Eighteen Ångströms of Conversation: How a Nanobody Meets a GNAT Acetyltransferase

The target was a GNAT family acetyltransferase from Rhodospirillales, possibly one domain of a longer protein. Enzymes of this family typically move an acetyl group from acetyl-CoA onto a substrate.

Target sequence: MKIIGFRAEHLENLTLQPAQSDMARYMSQSYGTALAQSGNAFTAIKGGRVLGCAGVELIWANRGIAWSLLGKMTGPEMLGIHRRVSEFLNKQSLRRIEMTVDAAHTAGHRWARMLGFQLEGRLQAYTPEGRDCDLYARIKR

The binder was a nanobody of 115 residues, a single antibody domain with three variable loops, CDR1, CDR2 and CDR3. Residues are numbered sequentially along each chain, not by an antibody scheme.

Starting design: QVQLVESGGGLVQAGGSLRLSCAASGFTSDPRIMAWYRQAPGKEREWVAAIDTISGAIKYADSVKGRFTISRDNAKNTVYLQMNSLKPEDTAVYYCYVFKGFFYWGQGTQVTVSA

The structures and the binding outcomes described here all came from computer prediction, and none was measured in a laboratory.

In the starting model, three parts of the nanobody shared the work. CDR3 supplied most of the greasy contact: the binder's Phe99 touched the target's Ile65 and Thr100, Phe102 lay against Met23, Tyr26 and Tyr31, and Phe103 sat among Tyr31, Glu57, Ile65 and Trp67. CDR2 met the target's Trp60, and its Asp52 formed a salt bridge with the target's Arg63. CDR1 reached the loop around the target's Ala125 and Thr127 with small polar side chains. The framework joined in as well, with the binder's Arg45 paired to the target's Glu57 and its Trp47 resting on Leu58 and Trp60.

Each trial below was made from the best design so far, which I call the parent. It is worth pausing at each substitution to guess what follows.

1. Trial 1 changed serine 29 to arginine, in CDR1. With that substitution applied, binding to the target was presumably reduced, by a plain margin, and the parent stayed as it was. In the parent, the side chain of Ser29 hydrogen-bonded to the backbone of the target's Ala125. Arg29 only grazed Ala125 and the neighboring Gln124. Elsewhere, the binder's Lys100 lost its hydrogen bond to the backbone of the target's Tyr126. A likely reason is that the long, charged side chain did not replace the compact polar contact serine had made.

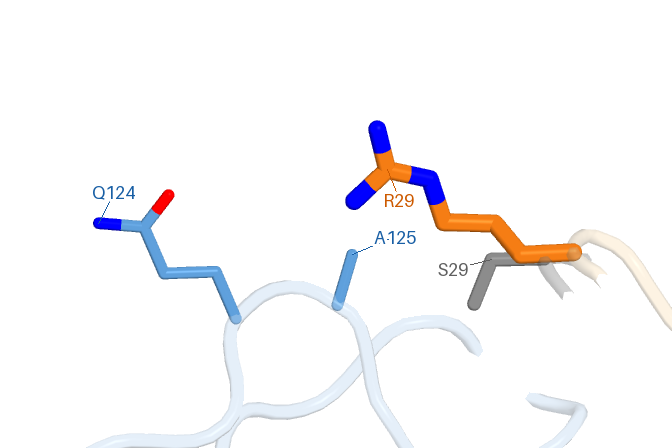
Serine 29 to arginine, with the old side chain in gray, the new one in orange and the target's Gln124 and Ala125 in blue. The close-ups each come from a single predicted structure, whose polar contacts are dashed; a bond that most other predictions lack is treated as absent in the text.

2. Trial 2 combined four substitutions: isoleucine 33 to threonine in CDR1, aspartate 52 to glycine and isoleucine 54 to leucine in CDR2, and tyrosine 104 to tryptophan in CDR3. The interaction made by this variant was predicted to lose a great deal of strength against the parent, which was kept. The model gave no placement worth trusting, so only the old contacts can be discussed. Ile33 had rested on the target's Ile59, Asp52 had touched Trp60 and paired with Arg63, Ile54 had brushed Leu123, and Tyr104 had lain against Tyr26. Glycine cannot offer Arg63 a negative charge, which may have contributed, but the four changes were never separated here.

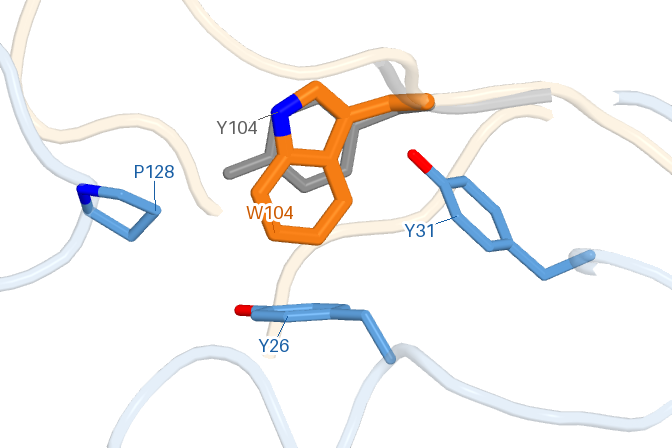
Tyrosine 104 to tryptophan, with the variant laid onto the earlier design's pose, near the target's Tyr26, Tyr31 and Pro128.

3. Trial 3 changed glycine 26 to leucine in CDR1, alanine 50 to aspartate and aspartate 52 to proline in CDR2, and lysine 100 to arginine in CDR3. With these introduced, the predicted affinity of the binder for the target fell sharply, and the parent was unchanged. Again no reliable pose emerged. Previously Gly26 had lightly met the target's Pro128, Ala50 had sat against Trp60, Asp52 had held Arg63, and Lys100 had contacted Tyr126 and hydrogen-bonded to its backbone. Proline at 52 removes the charge that paired with Arg63, a plausible cost, though the blame cannot be assigned within the group.

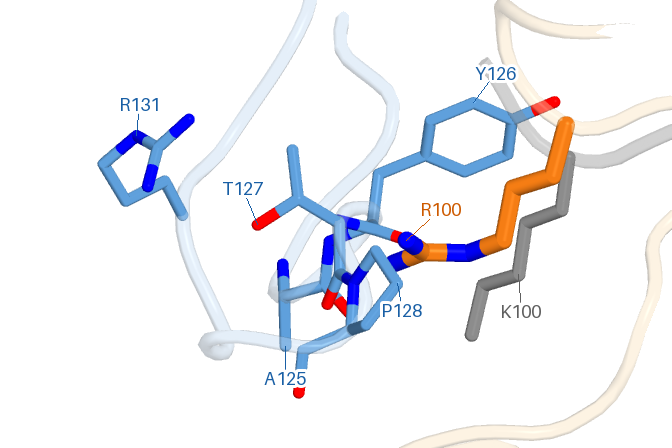
Lysine 100 to arginine, with the variant laid onto the earlier design's pose, near the target's Ala125, Tyr126, Thr127, Pro128 and Arg131.

4. Trial 4 brought threonine 28 to valine and arginine 32 to lysine in CDR1, together with phenylalanine 102 to isoleucine and phenylalanine 103 to tyrosine in CDR3. The modelled effect on the binder's hold on the target was a much looser one, so the parent carried on. The variant's own contacts could not be read with confidence. In the parent, the side chain of Thr28 hydrogen-bonded to the backbone of the target's Thr127. Arg32 bridged to Glu98 and touched Tyr126 and Leu135, though it also sat near the like-charged Arg63. Phe102 and Phe103 filled the greasy region described earlier. Valine cannot make threonine's side-chain hydrogen bond, which may be part of the story, but only part.

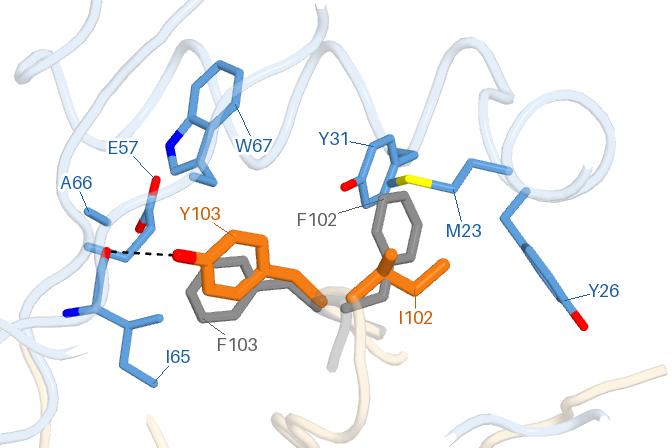
Phenylalanine 103 to tyrosine and phenylalanine 102 to isoleucine, near the target's Met23, Tyr26, Tyr31, Glu57, Ile65, Ala66 and Trp67.

5. Trial 5 was a single substitution in CDR3, lysine 100 to alanine. With it applied, binding to the target was presumably enhanced, and by a large margin, so this design became the new parent. On paper the residue itself gave something up: Lys100 had contacted the target's Tyr126 and hydrogen-bonded to its backbone, while Ala100 only skimmed Tyr126, Thr127 and Pro128. Around it, the binder's Phe27 gained contact with Pro128 and Thr28 with Gly130. Phe102 let go of Tyr26, Phe103 let go of Tyr31, and Arg32 came near another like charge, the target's Arg96. These exchanges do not explain so large a gain. What can be said is that the model favored a small, uncharged residue here over a long, charged one.

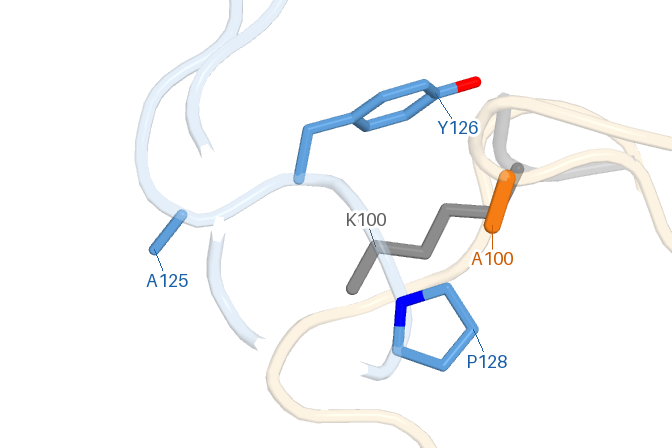
Lysine 100 to alanine, near the target's Ala125, Tyr126 and Pro128.

6. Trial 6 changed aspartate 52 to leucine in CDR2, and glycine 101 to arginine and phenylalanine 102 to methionine in CDR3. The interaction made by this variant was predicted to be far weaker than the parent's, and the parent was retained. No dependable pose was available. Before the change, Asp52 had paired with the target's Arg63 and touched Trp60, Gly101 had just met Thr100 and Tyr126, and Phe102 had lain against Met23, Tyr31, Trp67 and Leu69. Leucine could still offer Trp60 a greasy surface but has no charge for Arg63. That fits the result without proving which change mattered.

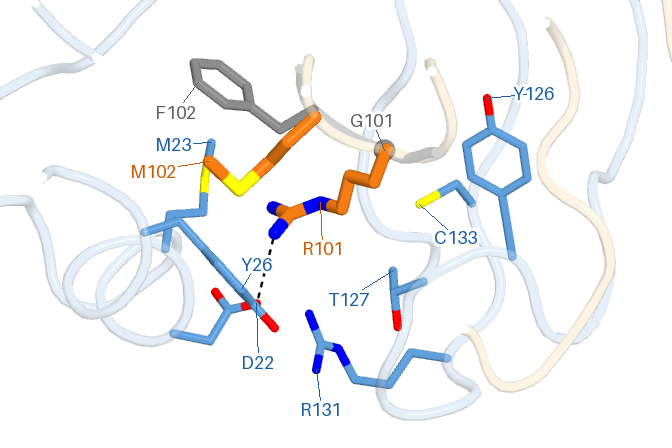
Glycine 101 to arginine and phenylalanine 102 to methionine, near the target's Asp22, Met23, Tyr26, Tyr126, Thr127, Arg131 and Cys133.

7. Trial 7 changed glycine 26 to histidine in CDR1, and alanine 100 to arginine and phenylalanine 103 to glycine in CDR3. With these introduced, the affinity of the binder for the target was predicted to fall steeply, and the parent held its place. The new arrangement could not be modelled confidently. In the parent, Gly26 and Ala100 made only light contact, both reaching Pro128, whereas Phe103 was surrounded by the target's Glu57, Ile65 and Trp67 and made a backbone hydrogen bond to Tyr31. Glycine has no side chain to occupy that space, a likely handicap, although two other changes came with it.

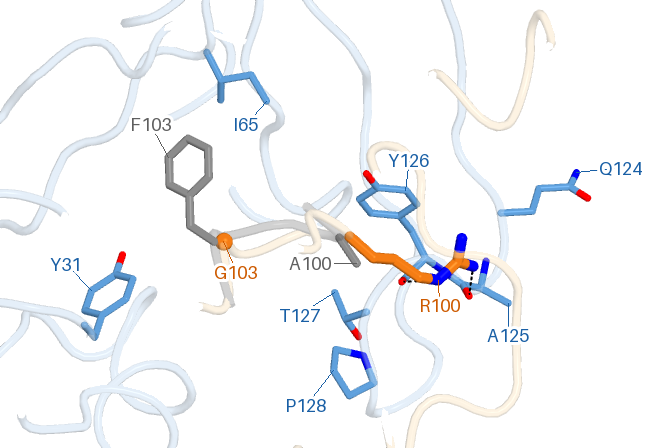
Alanine 100 to arginine and phenylalanine 103 to glycine, near the target's Tyr31, Ile65, Gln124, Ala125, Tyr126, Thr127 and Pro128.

8. Trial 8 tested CDR3 position 103 alone, phenylalanine 103 to valine. The binder's hold on the target was computed to be far looser, and the parent was kept. This time the pose could be read. Val103 preserved the backbone hydrogen bond to the target's Tyr31, but the side-chain contacts with Glu57, Ile65 and Trp67 were gone. The binder's Arg45 also shifted, exchanging its salt bridge with Glu57 and its hydrogen bond to the backbone of Ala34 for a hydrogen bond to Gln37 and contact with Ala34. Arg32 lost its contact with Leu135. The simplest inference is that valine was too small to fill the space the aromatic ring had occupied.

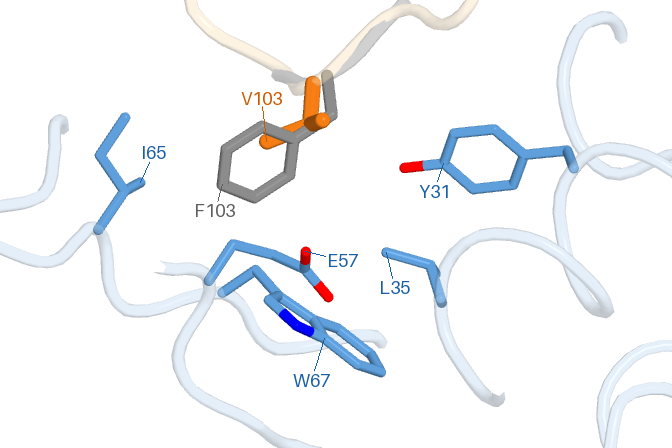
Phenylalanine 103 to valine, near the target's Tyr31, Leu35, Glu57, Ile65 and Trp67.

9. Trial 9 changed alanine 57 to glutamate, in CDR2. With this substitution applied, binding to the target was presumably maintained, at about the same level, and the parent was not replaced. Ala57 had rested on the target's Trp60, and Glu57 of the binder did the same. The binder's Gln1 picked up a contact with the target's Tyr26. Since the main contact survived and the new charge found no partner, a level result seems reasonable.

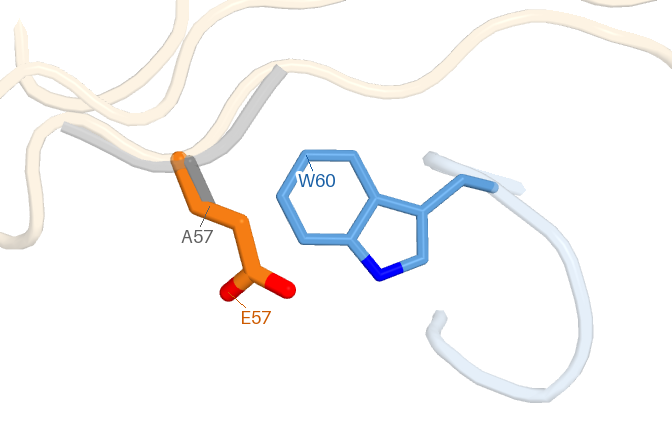
Alanine 57 to glutamate, near the target's Trp60.

10. Trial 10 made three substitutions in CDR1: glycine 26 to phenylalanine, threonine 28 to isoleucine and serine 29 to aspartate. The interaction made by this variant was predicted to lose strength against the parent, plainly though not drastically, and the parent stayed. Phe26 brushed the target's Pro128 no more firmly than glycine had. Thr28 had touched Gly130, and Ser29 had hydrogen-bonded to the backbone of Ala125; their replacements made no lasting contact. The binder's Val2 lost its backbone hydrogen bond to Tyr26 and its contact with Pro128, and Phe27 left Pro128 too, while Phe102 gained Tyr26. The loss of these CDR1 contacts probably mattered, but no single change can be held responsible.

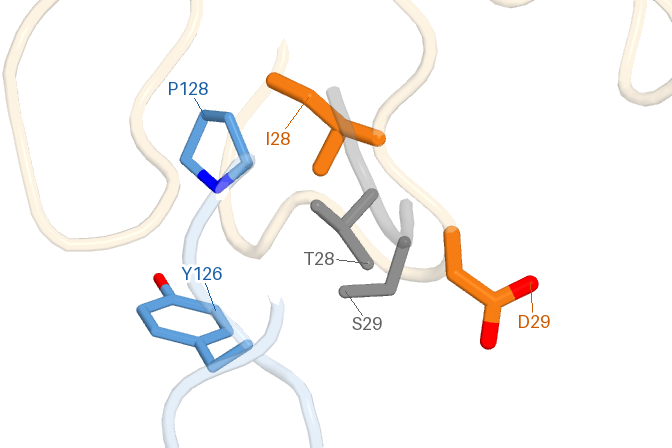
Threonine 28 to isoleucine and serine 29 to aspartate, with the old binder laid onto the new pose, near the target's Tyr126 and Pro128.

11. Trial 11 made four substitutions in CDR1: threonine 28 to glutamate, aspartate 30 to asparagine, arginine 32 to glycine and isoleucine 33 to tyrosine. With these introduced, the predicted affinity of the binder for the target rose, by a plain margin, and this design became the new parent. Glu28 touched the target's Glu129 and Gly130, and its backbone hydrogen-bonded with that of Pro128. Tyr33 kept the contact with Ile59, added Trp60, and hydrogen-bonded to the backbone of Ile59. Gly32 gave up Arg32's salt bridge to Glu98, but also its closeness to the like-charged Arg63 and Arg96. Residue 30 made no steady contact before or after. Ile54 gained Leu123, Phe99 gained Tyr126, and Tyr97 lost Ile59. Tyrosine's mix of aromatic and polar character probably suited position 33, but the gain belongs to the group.

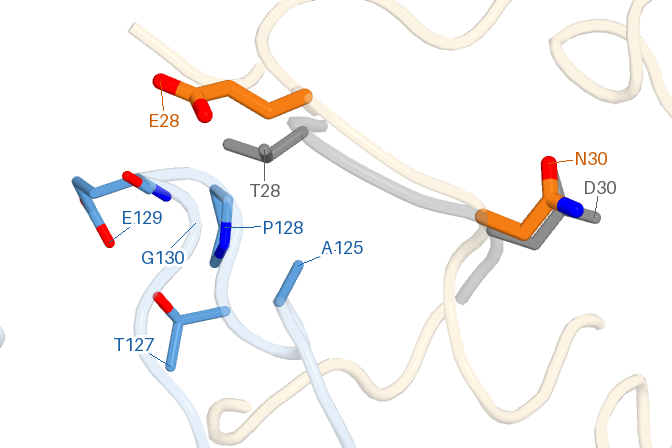
Threonine 28 to glutamate and aspartate 30 to asparagine, near the target's Ala125, Thr127, Pro128, Glu129 and Gly130.

12. Trial 12 changed tyrosine 104 to valine, in CDR3. The predicted effect on the binder's hold was a looser one, by a plain margin, and the parent remained. Tyr104 had lain against the target's Tyr26 and Pro128; Val104 kept no steady contact with the target. The binder's Phe102 moved onto both of those residues, a partial replacement at best, and Tyr37 lost its hydrogen bond to the backbone of Leu58. Valine's smaller, non-aromatic side chain probably could not cover the surface tyrosine had covered.

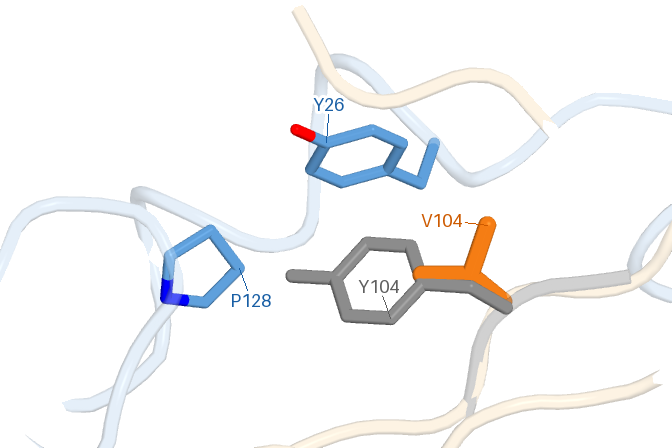
Tyrosine 104 to valine, near the target's Tyr26 and Pro128.

13. Trial 13 changed glycine 26 to glutamate and phenylalanine 27 to tyrosine in CDR1, and glycine 101 to glutamine and phenylalanine 102 to glycine in CDR3. With these applied, binding to the target was presumably much reduced, and the parent was kept. One residue gained visibly: Gln101 hydrogen-bonded to the target's Thr100 and touched Thr127 and Cys133. Against that, Tyr27 only skimmed Pro128, where Phe27 had sat firmly, and Gly102 had little left of Phe102's contact with Met23. Glu26 changed nothing at Pro128. Glu28 lost Gly130, Arg45 lost its hydrogen bond to the backbone of Ala34, and Phe99 lost Thr100. Removing the large side chain at 102 may have cost more than Gln101 brought, but the trial does not isolate it.

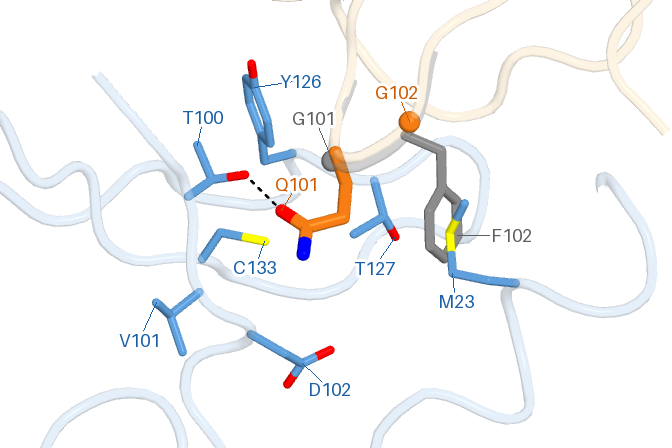
Glycine 101 to glutamine and phenylalanine 102 to glycine, near the target's Met23, Thr100, Val101, Asp102, Tyr126, Thr127 and Cys133.

14. Trial 14 changed phenylalanine 99 to arginine, in CDR3. The interaction made by this variant was predicted to be weaker than the parent's, by a plain margin, and the parent went forward. Phe99 had touched the target's Ile65, Thr100 and Tyr126; Arg99 kept only Ile65. Nearby, the binder's Arg45 lost both its salt bridge with Glu57 and its hydrogen bond to the backbone of Ala34, and Trp105 exchanged Glu57 for Ser38. An aromatic ring probably suited this mostly uncharged patch better than a charged chain.

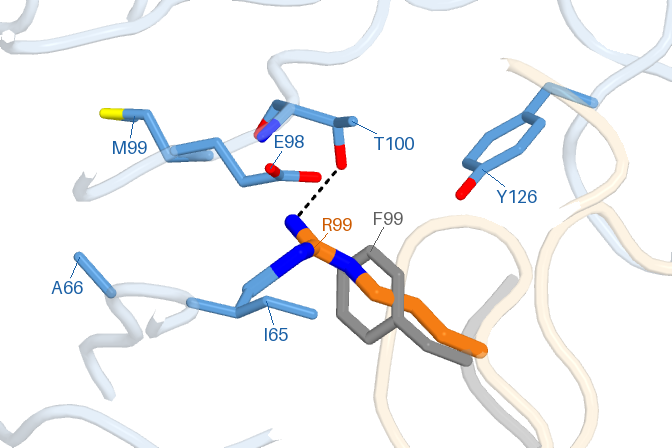
Phenylalanine 99 to arginine, near the target's Ile65, Ala66, Glu98, Met99, Thr100 and Tyr126.

15. Trial 15 returned to alanine 57 to glutamate in CDR2, now on the newer parent. With it introduced, the affinity of the binder for the target was predicted to hold about steady, and the parent was not replaced. The contact with the target's Trp60 again survived the change. The only other difference was that the binder's Trp105 lost its contact with the target's Glu57. As before, the added charge appeared to find no partner, so this position looked tolerant in both settings.

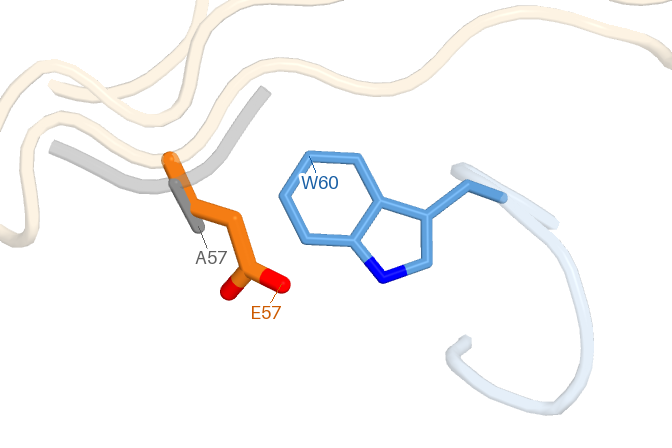
Alanine 57 to glutamate on the later parent, near the target's Trp60.

16. Trial 16 made three substitutions in CDR3: tyrosine 97 to proline, phenylalanine 99 to tyrosine and glycine 101 to asparagine. The computed effect on the binder's hold on the target was a tighter one, by a plain margin, and this design became the new parent. Tyr99 kept the contacts with Ile65 and Tyr126 and added hydrogen bonds to Thr100, one to its backbone and one to its side chain. Asn101 also hydrogen-bonded to Thr100 and touched Thr127 and Cys133, where Gly101 had barely reached the target. Tyr97 had made only light contact, and Pro97 made none. The binder's Tyr37 gained Glu57, and Phe102 gained Gln20. The new polar groups beside Thr100 are a sensible explanation, though the share of each change is unknown.

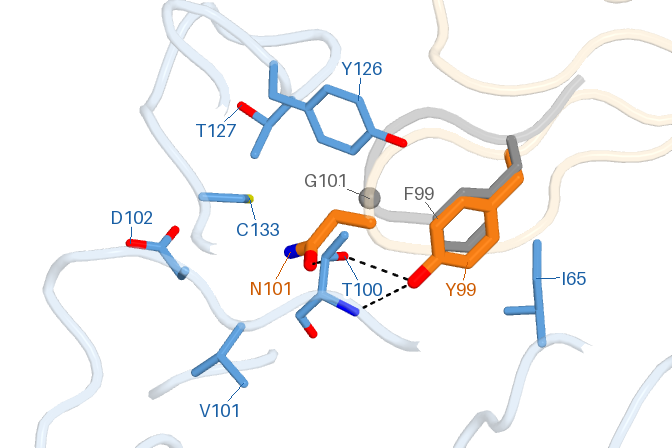
Phenylalanine 99 to tyrosine and glycine 101 to asparagine, near the target's Ile65, Thr100, Val101, Asp102, Tyr126, Thr127 and Cys133.

17. Trial 17 changed aspartate 52 to tyrosine in CDR2, and tyrosine 99 to asparagine, alanine 100 to tyrosine and asparagine 101 to valine in CDR3. With these applied, binding to the target was presumably reduced by a large margin, and the parent stayed. The variant's pose was too uncertain to interpret. At stake were Asp52's salt bridge with the target's Arg63, the hydrogen bonds of Tyr99 and Asn101 to Thr100, and Ala100's contact with Pro128. Valine cannot make asparagine's side-chain hydrogen bond, one likely loss among several that cannot be told apart.

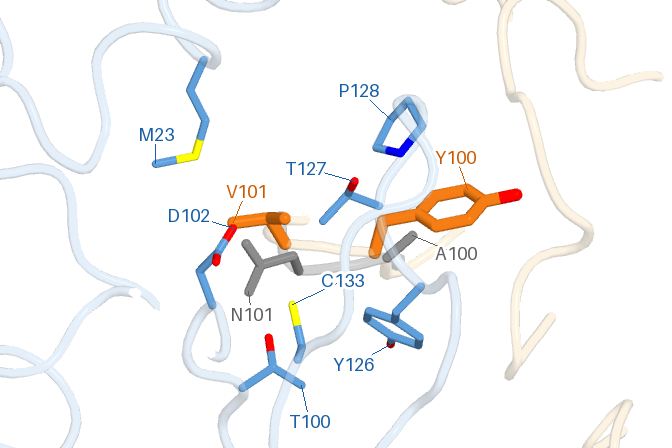
Asparagine 101 to valine and alanine 100 to tyrosine, near the target's Met23, Thr100, Asp102, Tyr126, Thr127, Pro128 and Cys133.

18. Trial 18 changed phenylalanine 102 to leucine, in CDR3. The interaction made by this variant was predicted to keep about the strength of the parent, which was not replaced. Phe102 had touched the target's Gln20, Met23 and Leu69; Leu102 kept Met23 and took up Tyr26, Met27 and Tyr31. Tyr99 lost its hydrogen bond to the backbone of Thr100 but gained contact with that residue, Asn101 gained Tyr126, and Phe103 gained Ile59. Ala100 lost Pro128, and Tyr104 lost Met23. Leucine is also large and greasy, which probably let it find a comparable footing.

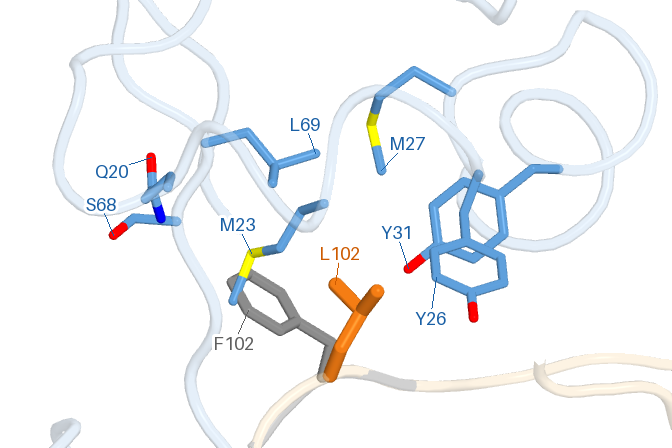
Phenylalanine 102 to leucine, near the target's Gln20, Met23, Tyr26, Met27, Tyr31, Ser68 and Leu69.

The overall best was therefore the design from trial 16, which carried the substitutions of trials 5, 11 and 16 together. It was predicted to bind far more strongly than the starting design, with a confidently modelled interface. Whether it binds in reality is unknown.

Final design: QVQLVESGGGLVQAGGSLRLSCAASGFESNPGYMAWYRQAPGKEREWVAAIDTISGAIKYADSVKGRFTISRDNAKNTVYLQMNSLKPEDTAVYYCPVYANFFYWGQGTQVTVSA

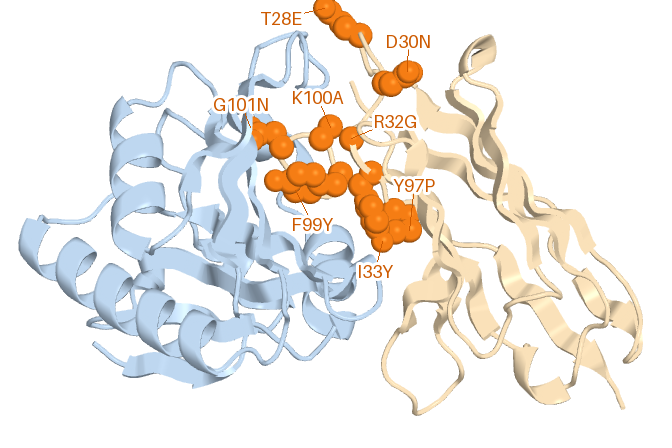
The whole final complex, with the target in pale blue, the binder in pale orange and the side chains that differ from the start shown as orange spheres.

What, then, does this target want from a binder? The predictions favor a large aromatic residue at binder position 103, among the target's Glu57, Ile65 and Trp67. Phenylalanine did that job, and valine alone cost a great deal. Position 104 favors tyrosine against Tyr26 and Pro128, since valine alone was plainly worse. Position 102 favors a bulky greasy side chain: leucine matched phenylalanine, while isoleucine, methionine and glycine appeared only in groups that fared badly.

Beside the target's Thr100, an aromatic residue at 99 is favored over arginine, and tyrosine there, with asparagine at 101, came with a gain. Position 100 is best kept small and uncharged. Alanine alone far outdid lysine, and the larger replacements, arginine and tyrosine, occurred only in failing groups.

In CDR1, serine 29 is worth keeping for its hydrogen bond to the backbone of Ala125, as arginine alone was worse. Glutamate 28, glycine 32 and tyrosine 33 arrived together in an improved design, so their separate merits remain open. In CDR2, aspartate 52 offers the target's Arg63 an opposite charge. Every design that lost it was predicted to be far worse, though always with other changes alongside. Position 57 tolerated either alanine or glutamate against Trp60.

The framework contacts, including Arg45 with the target's Glu57 and Trp47 with Trp60, were never substituted, so their value is inferred from the model alone. The things to avoid are shrinking the aromatic residues of CDR3, placing a long charged chain at 99 or 100, and giving up the negative charge at 52.